The target is a Schlafen AlbA-2 domain-containing protein from Algoriphagus: MYSEKIIQEFVNKLIKEKEGKCLDFKQKITSKSKIAKTISALANTEGGYLVIGISDQKKIIGIDPDEEAFMIESANEEYCTPKASIYMEEVKFLDKVESENPVLIEKTILLVKIEKSILEKIYCKQPNGELKAFHRVNDKTLAY

The starting binder is a nanobody: EVQLVESGGGLVQAGGSLRLSCVASGITLNHQTLAWYRQPPGNERDWVATIFFEYTKSADSVKGRFTVSRDNAKNTLYLQMNSLEPEDTATYYCWDYNNDIWGQGTLVTVSS

Predicted starting complex, target first:
Amino acid sequence: MYSEKIIQEFVNKLIKEKEGKCLDFKQKITSKSKIAKTISALANTEGGYLVIGISDQKKIIGIDPDEEAFMIESANEEYCTPKASIYMEEVKFLDKVESENPVLIEKTILLVKIEKSILEKIYCKQPNGELKAFHRVNDKTLAY
Amino acid sequence: EVQLVESGGGLVQAGGSLRLSCVASGITLNHQTLAWYRQPPGNERDWVATIFFEYTKSADSVKGRFTVSRDNAKNTLYLQMNSLEPEDTATYYCWDYNNDIWGQGTLVTVSS
């Protein structure tokens, strides 16, 4: 299907770009509170993309898309106020595993689009009960 | 009920322009991967263009002449067709990739 190939093409273009105000790569989501800060920061700056399943070397390593989507949804619902507007797409790639018996394996990544928040800042709940808004400065997520 | 309804087709002279619309009901289009396909008389359905978020791509046969876009406020997908040729004569369909839903189609006839 052409649409699936076009989605894959878009992700490959993102992987070639550097992280910045509008783009962040993660291997896996391990902390709801931490990723909520990234969500807040992208939404409060320009919006952008979070790509899950990509190593620091820009290699597609794959993830469980249901598990990672649950983590993103939960982070947004539990930690962000108001909730950011987010959308997710599972993207599948075939990867060749070099070995004595080369095989093709399917790896899935999660592409997350975070819309710019126009009407109000997105705040994240802190352990002490305070709310902090975050923003992107280059490839970093920083509190205001 | 989720439906996609195309409109804007008709008879047009070669070199002319048309804008096709695909209006959705029962679903919000603004985050869907959406495509236009066309079926020339007596032939198979061919891909025309796809829009995914802000990213668009068109078939080589229509590149530079056709533009896909969407208007989130109107929940509508568009296909702007310029410099129409008789070979563009077809029934045009919109497609929601994520839900695998097709519209009923709108006929475009390009005369010499």
């Amino acid at each position: 299907m052409y649409s699936e190939k076009i989605i894959q093409e878009f992700v490959n273009k993102l992987i070639k770009e550097k992280e910045g105000k509008c783009l962040d790569f993660k291997q896996k989501i391990t902390s709801k509170s931490k990723i909520a800060k990234t969500i807040s920061a992208l939404a409060n700056t320009e919006g952008g993309y979070l790509v899950i399943g990509i190593s620091d070397q820009k290699k597609i390593i794959g993830i469980d898309p249901d598990e990672e989507a649950f983590m993103i949804e939960s982070a947004n619902e539990e930690y962000c106020t108001p909730k950011a507007s987010i959308y997710m797409e599972e993207v599948k790639f075939l990867d060749k595993v070099e070995s004595e018996n080369p095989v093709l394996i399917e790896k899935t990544i999660l592409l997350v689009k975070i819309e710019k928040s126009i009407l109000e800042k997105i705040y994240c709940k802190q352990p002490n009960g305070e709310l902090k808004a975050f923003h992107r400065v280059n490839d970093k997520t920083l509190a205001y | 009920e989720v439906q996609l309804v195309e409109s804007g087709g008709g008879l047009v002279q070669a070199g002319g322009s048309l804008r096709l619309s695909c209006v959705a009901s029962g679903i919000t289009l603004n985050h869907q991967t959406l495509a236009w396909y066309r079926q020339p008389p007596g032939n198979e359905r061919d891909w025309v263009a796809t829009i995914f978020f802000e990213y668009t791509k068109s078939a080589d046969s229509v590149k530079g002449r056709f533009t896909v876009s969407r208007d989130n406020a109107k929940n509508t997908l568009y296909l702007q067709m310029n410099s129409l040729e008789p070979e563009d004569t077809a029934t045009y369909y919109c497609w929601d990739y994520n839900n695998d839903i097709w519209g009923q189609g709108t006929l475009v006839t390009v005369s010499s």

The site combines a target helix, carrying Ser3, Glu4, Ile6, Ile7, Glu9, Phe10 and Lys13, with strands carrying Tyr49, Tyr87, Glu89, Leu111 and Lys113. Numbering runs sequentially along each chain, with no antibody scheme.

Nothing here is measured: structures and outcomes alike come from computational prediction. Each trial mutates the best binder so far, called the incumbent, and is judged against it.

## Trial 1

Binder Glu54 hydrogen-bonds to target Tyr49 and forms a salt bridge with Lys113. Binder Tyr55 lies against target Ile6, Glu9, Phe10 and Lys13, hydrogen-bonding to Glu9, while binder Tyr97 covers target Ser3, Glu4 and Ile7. With E54D, Y55T and Y97S, does the binder become less sticky?

Prediction: Yes, far less sticky, with no reliable pose. Replacing both tyrosines with small residues probably strips away much of the helix contact, though the three effects cannot be separated.

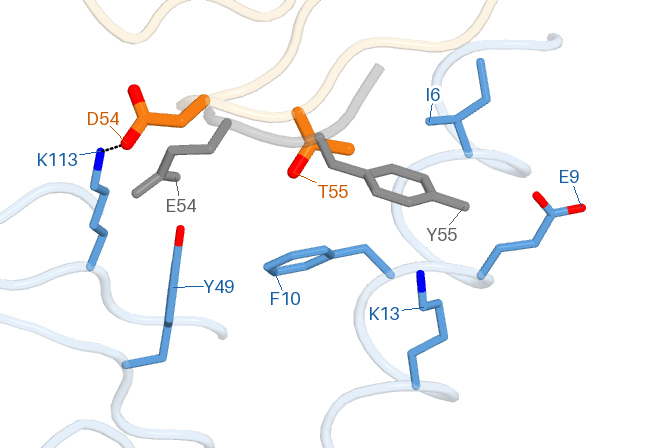
Y55T and E54D near target Ile6, Glu9, Phe10, Lys13, Tyr49 and Lys113, with old side chains gray, new ones orange and target residues blue. Throughout, dashed lines are the polar contacts of just the one model drawn; the discussion ignores those that don't recur across predictions.

## Trial 2

Binder Thr33 touches target Ile7, binder Lys57 touches target Ile6 and pairs with Glu9, and binder Asn98 hydrogen-bonds to target Glu89. Do T33I, K57Y and N98R make a stronger binder or a weaker one?

Prediction: A much weaker one. The pose shifts: Ile33 and Arg98 meet target Glu89, the latter through a salt bridge, and Tyr57 lands on target Phe10, Lys13, Leu14 and Glu17. Binder Thr50 and Tyr55 leave target Ile6, and both polar links to Glu9 disappear, losses that apparently outweigh the new contacts.

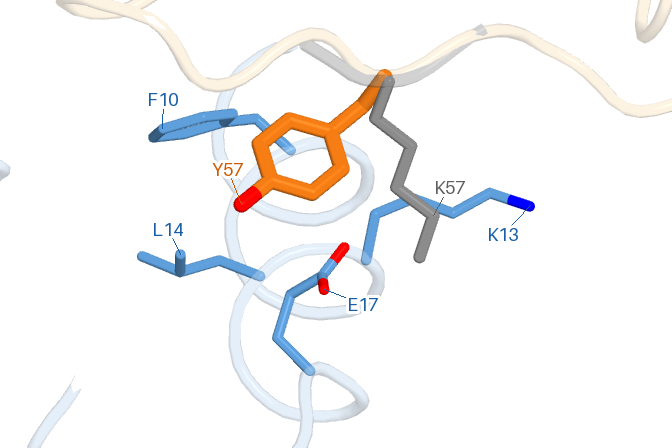
K57Y near target Phe10, Lys13, Leu14 and Glu17, with the old binder laid onto the new pose.

## Trial 3

Binder Phe52 sits among target Ile7, Phe10, Glu89 and Leu111, and binder Tyr55 lines the helix. Were the binder to carry F52R and Y55R, how would it fare?

Prediction: Likely far worse than the incumbent. No convincing complex emerges, perhaps because two charged groups are hard to accommodate on largely hydrophobic surface.

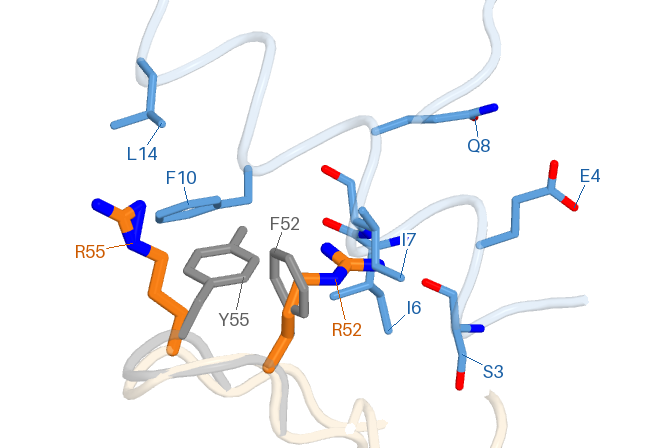
F52R and Y55R laid onto the incumbent's pose, near target Ile6, Ile7 and Phe10.

## Trial 4

F52W enlarges the ring touching target Ile7, Phe10, Glu89 and Leu111, and Y97V removes the one over target Ser3, Glu4 and Ile7. Does the binder lose stickiness?

Prediction: Yes, a great deal, and its placement becomes uncertain. Tryptophan may crowd its site, valine may fall short of the helix, or both.

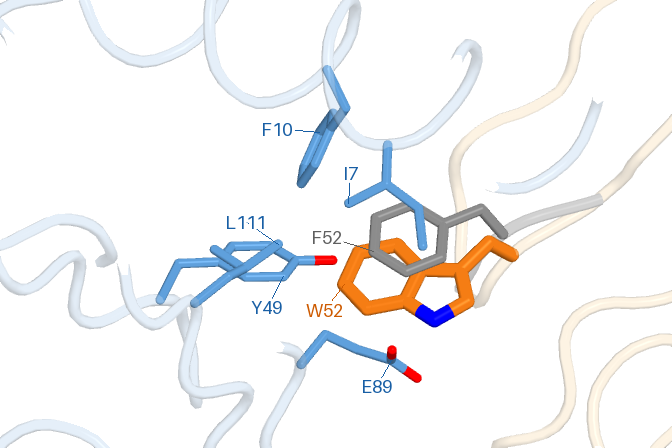
F52W among target Ile7, Phe10, Tyr49, Glu89 and Leu111.

## Trial 5

Y55K and Y97V replace the binder's tyrosines beside target Glu9 and Phe10 and over target Ser3, Glu4 and Ile7. Which better describes the variant, stronger or weaker?

Prediction: Much weaker, without a settled pose. Lysine could in principle pair with target Glu9, but neither new residue offers a ring's broad packing face.

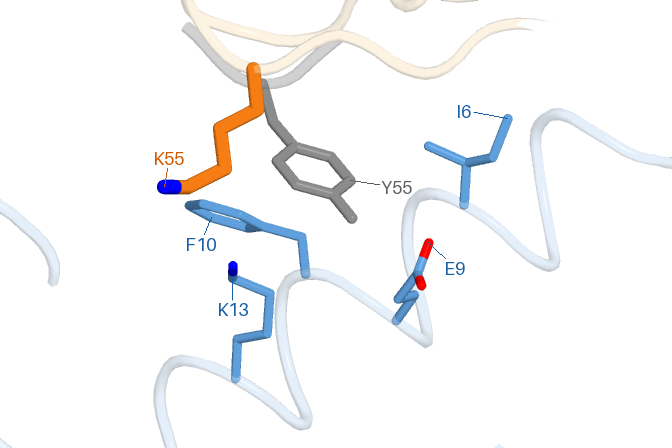
Y55K laid onto the incumbent's pose, beside target Ile6, Glu9, Phe10 and Lys13.

## Trial 6

F52Y adds a hydroxyl to the ring near target Ile7 and Leu111, while Y55N and Y97E replace the two tyrosines on the target helix. How would this binder compare with the incumbent?

Prediction: Likely far worse, with no dependable docking. All three mutations add polarity near hydrophobic surface, and Glu97 might also be repelled by target Glu4.

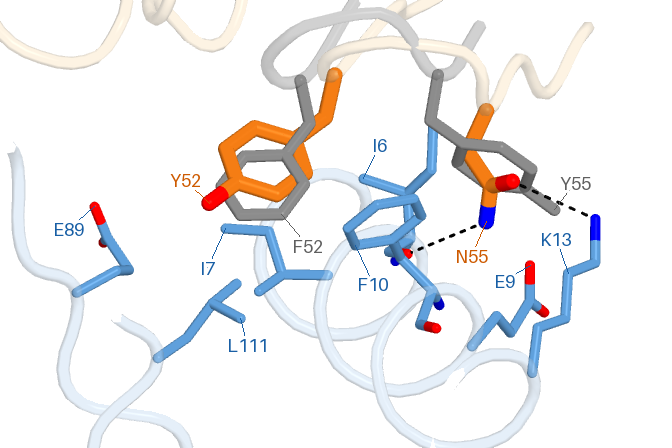
F52Y and Y55N near target Ile6, Ile7, Glu9, Phe10 and Leu111.

## Trial 7

Binder Thr33 touches target Ile7, as does binder Phe52, which also reaches target Phe10, Glu89 and Leu111. With T33V and F52V, is the binder less sticky?

Prediction: No, it becomes stickier, and this variant is the new incumbent. Both valines touch target Ile7, and Val33 adds Glu89. Binder Phe53 picks up target Leu111, while binder Tyr55 lets go of Lys13. Compact hydrophobic residues may let the loops settle more comfortably, but neither mutation can be credited alone.

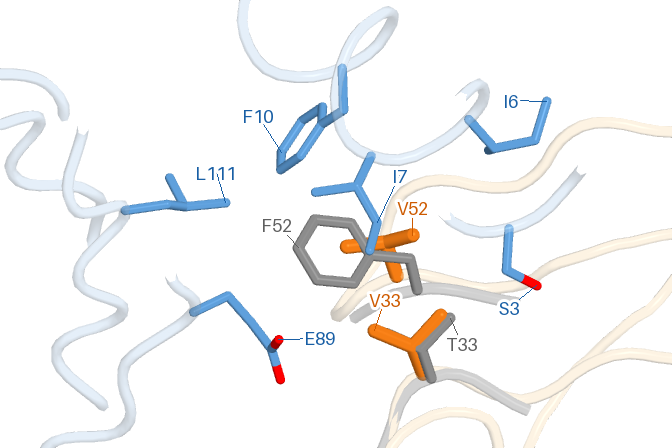
F52V and T33V near target Ile7, Phe10, Glu89 and Leu111.

## Trial 8

Binder His31 touches and hydrogen-bonds to target Tyr87, and binder Phe53 rests on target Tyr49, Tyr87, Leu111 and Lys113. Do H31K and F53D strengthen or weaken binding?

Prediction: They weaken it greatly, leaving no trustworthy pose. Two rings give way to charges, and aspartate seems poorly suited to this aromatic and aliphatic patch, even with target Lys113 nearby.

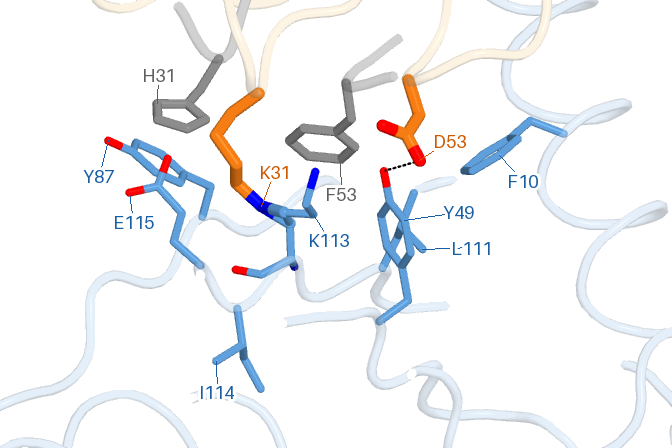
F53D and H31K near target Tyr49, Tyr87, Leu111 and Lys113.

## Trial 9

Binder Phe53 covers the target strands around Leu111, while binder Tyr55 and Tyr97 cover the helix. How would a binder with F53Q, Y55N and Y97N fare?

Prediction: Likely far worse than the incumbent, with the complex unresolved. Amides can hydrogen-bond, but probably cannot replace the nonpolar surface of three rings.

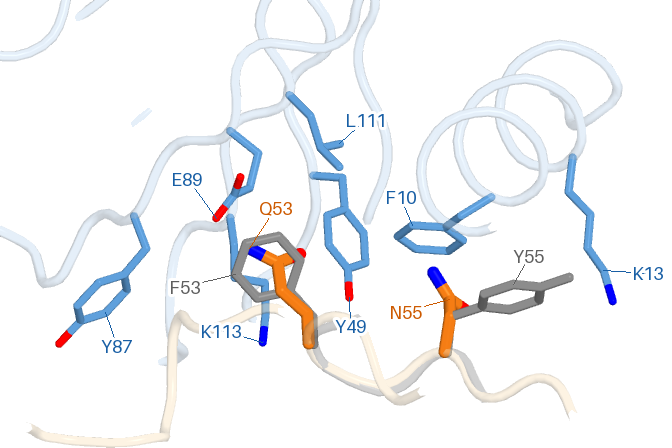
F53Q and Y55N laid onto the incumbent's pose, near target Phe10, Tyr49, Tyr87 and Leu111.

## Trial 10

Binder Thr50 touches target Ser3 and Ile6, and binder Glu54 links to target Tyr49 and Lys113. Do T50I and E54V make the binder less sticky?

Prediction: Yes, far less, and no clear pose remains. Valine can make neither the hydrogen bond nor the salt bridge, a plausible cause, although the bulkier Ile50 may contribute.

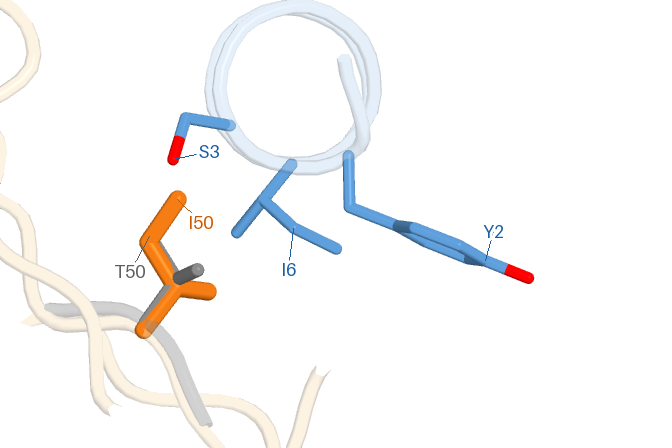
T50I laid onto the incumbent's pose, beside target Tyr2, Ser3 and Ile6.

## Trial 11

Binder Ala35 grazes target Ser3, binder Thr50 meets target Ser3 and Ile6, and binder Lys57 touches target Ile6 and pairs with Glu9. Is the A35D, T50Y, K57P variant stronger or weaker?

Prediction: Much weaker, with no credible docking. Proline gives up the salt bridge and restricts the backbone, while the other two residues may crowd the start of the target helix.

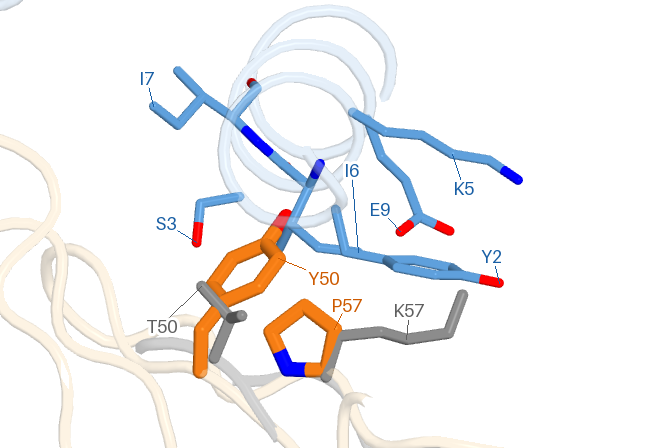
T50Y and K57P laid onto the incumbent's pose, near target Ser3, Ile6 and Glu9.

## Trial 12

Binder Thr50 lies against target Ser3 and Ile6, and binder Asn98 hydrogen-bonds to target Glu89. Were the binder to carry T50I and N98Y, how would it do?

Prediction: Likely worse than the incumbent. Ile50 adds target Ile7, and Tyr98 trades the hydrogen bond for contact with target Glu90. Binder Gln32 gains target Tyr87, and the backbones of Gln32 and Val33 bond to target Glu89. However, binder His31 loses target Tyr87, Val52 loses Ile7, and Glu54 loses its bond to Tyr49. The larger residues seem to disturb the existing fit.

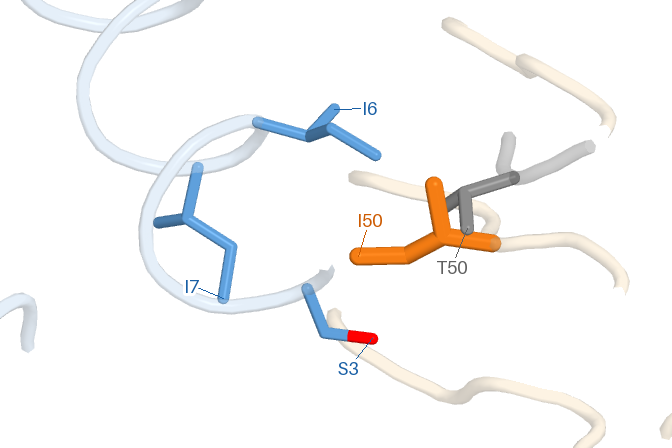
T50I against target Ser3, Ile6 and Ile7.

## Trial 13

Binder Val52 touches target Ile7, binder Tyr55 hydrogen-bonds to target Glu9, and binder Tyr97 covers the start of the helix. With V52P, Y55F and Y97N, does stickiness fall?

Prediction: Yes, sharply, and the pose is indeterminate. Phe55 keeps a ring without the bonding hydroxyl, but proline's rigidity or the missing Tyr97 could equally be responsible.

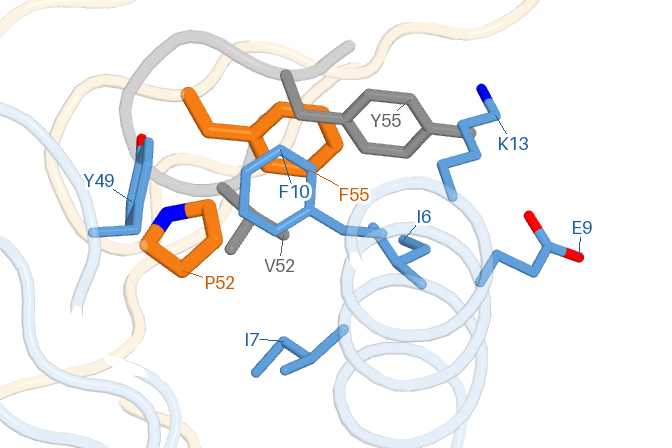
Y55F and V52P near target Ile6, Ile7, Glu9 and Phe10.

## Trial 14

Binder Asn30 and Gln32, in CDR1, have no lasting contact with the target. Do N30R and Q32H give a stronger binder or a weaker one?

Prediction: Neither; it binds about equivalently, so the incumbent stays. Arg30 forms a salt bridge with target Glu115, while His32 remains unengaged. Binder Val52 gains target Ile6 and Tyr55 regains Lys13, but Phe53 leaves Tyr87 and Lys57 packs less against Glu9. These changes may cancel, and an exposed salt bridge often adds little.

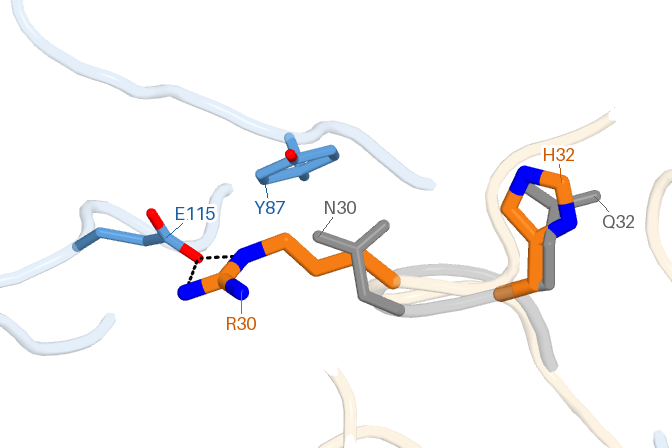
N30R and Q32H near target Tyr87 and Glu115.

## Trial 15

Binder Glu54 hydrogen-bonds to target Tyr49 and pairs with Lys113. How would the binder fare with E54D alone?

Prediction: Likely better than the incumbent, which it replaces. Asp54 keeps both interactions, perhaps giving up less flexibility to make them because it is shorter. This suggests that the tyrosine mutations drove the loss in trial 1, although the background there differs.

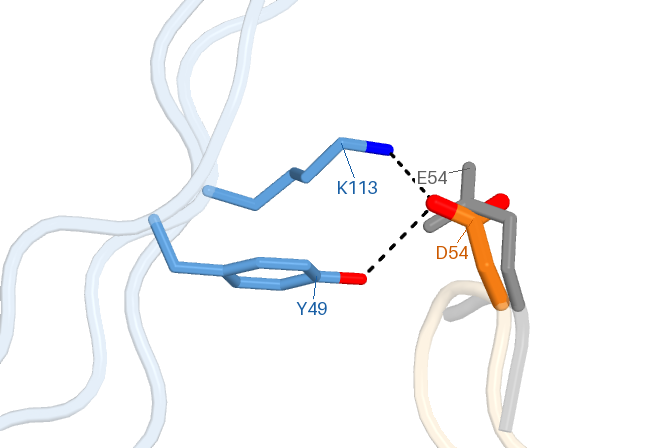
E54D beside target Tyr49 and Lys113.

## Trial 16

Binder Leu29, Asn30 and Gln32 make no persistent target contact. With L29I, N30S and Q32H, does the binder become less sticky?

Prediction: No, it becomes stickier, and all three mutations carry forward. None of the new residues steadily touches the target, so contacts do not explain the gain. An effect on the shape of CDR1 is possible.

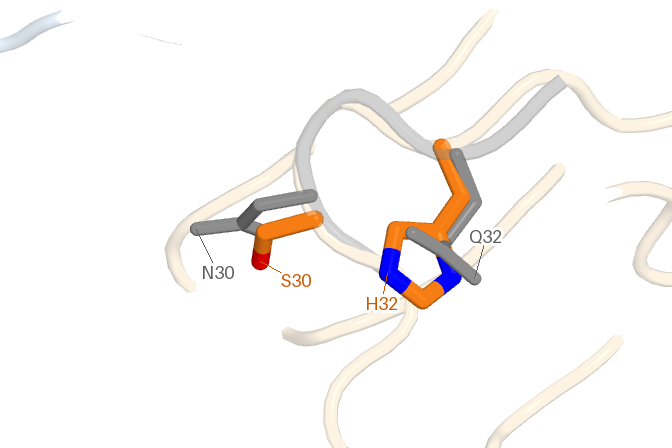
N30S and Q32H, with no target residue close enough to draw.

## Trial 17

Binder Phe53 touches target Tyr49, Tyr87, Glu89, Leu111 and Lys113. Binder Tyr97 covers target Ser3, Glu4 and Ile7, hydrogen-bonding to Glu4. Is the F53W, Y97R variant stronger or weaker?

Prediction: Neither; it is about level, and the incumbent remains. Trp53 extends to target Phe10 and Val112. Arg97 still lies on target Glu4 and Ile7, forms salt bridges with Glu4 and Glu89, and bonds to the Glu90 backbone. Binder Tyr37 gains target Met1 and Ser3, but binder Asp54 loses its hydrogen bonds to Tyr49, possibly offsetting the gains.

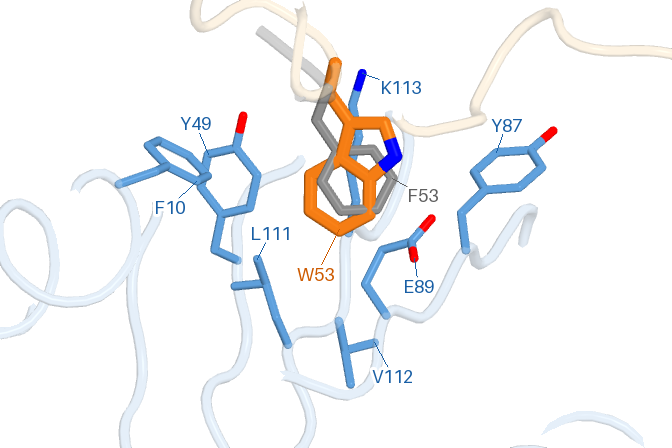
F53W among target Phe10, Tyr49, Tyr87, Glu89, Leu111, Val112 and Lys113.

## Trial 18

Binder His31 touches target Tyr87 and Glu115, while binder Lys57 touches target Ile6 and pairs with Glu9. How would a binder with H31Y and K57I compare?

Prediction: Likely far worse than the incumbent. Tyr31 adds target Lys113 and a hydrogen bond to Glu115, but Ile57 retains only Ile6. Binder Phe53 loses target Tyr87 and Glu89, and the Asp54 backbone loses its bond to Tyr49. The missing salt bridge and the disturbed strand contacts are both plausible causes.

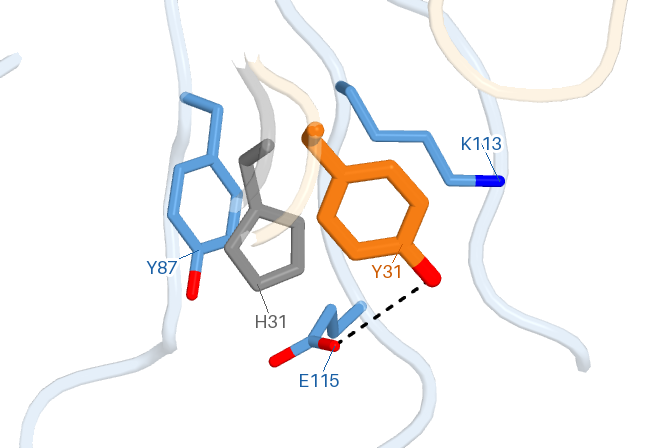
H31Y beside target Tyr87, Lys113 and Glu115.

## What the predictions favor

The best design comes from trial 16 and carries L29I, N30S, Q32H, T33V, F52V and E54D. It has a confidently modelled interface and is predicted to bind far better than the start.

Its sequence is: EVQLVESGGGLVQAGGSLRLSCVASGITISHHVLAWYRQPPGNERDWVATIVFDYTKSADSVKGRFTVSRDNAKNTLYLQMNSLEPEDTATYYCWDYNNDIWGQGTLVTVSS

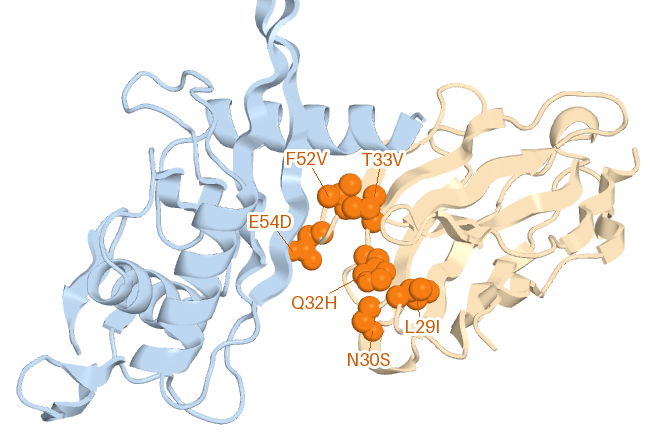
The final complex, with the target pale blue, the binder pale orange and side chains that differ from the start as orange spheres.

On the target helix, the predictions favor compact hydrophobic binder residues at 33 and 52 around Ile7, with Trp47 and a small Thr50 against Ile6. Binder Tyr55 and Lys57 combine packing with polar bonds to target Glu9, and every variant replacing either fares far worse, though always alongside other mutations. Position 97 appears to need a long side chain that covers target Ile7 and bonds to Glu4: tyrosine, or possibly arginine.

On the target strands, they favor an aromatic residue at binder position 53 over Tyr49, Tyr87 and Leu111, flanked by His31 on target Tyr87 and Asn98 bonding to target Glu89. Position 54 suits an acid facing target Tyr49 and Lys113, and the preference for aspartate is the only effect tested in isolation.

They discourage small polar replacements for the rings at 53, 55 and 97, bulk or charge at 52, larger residues at 50, and proline at 52 or 57, all judged from combined mutations. New contacts that come at the cost of the bonds to target Glu9 or Tyr49 bring no predicted gain.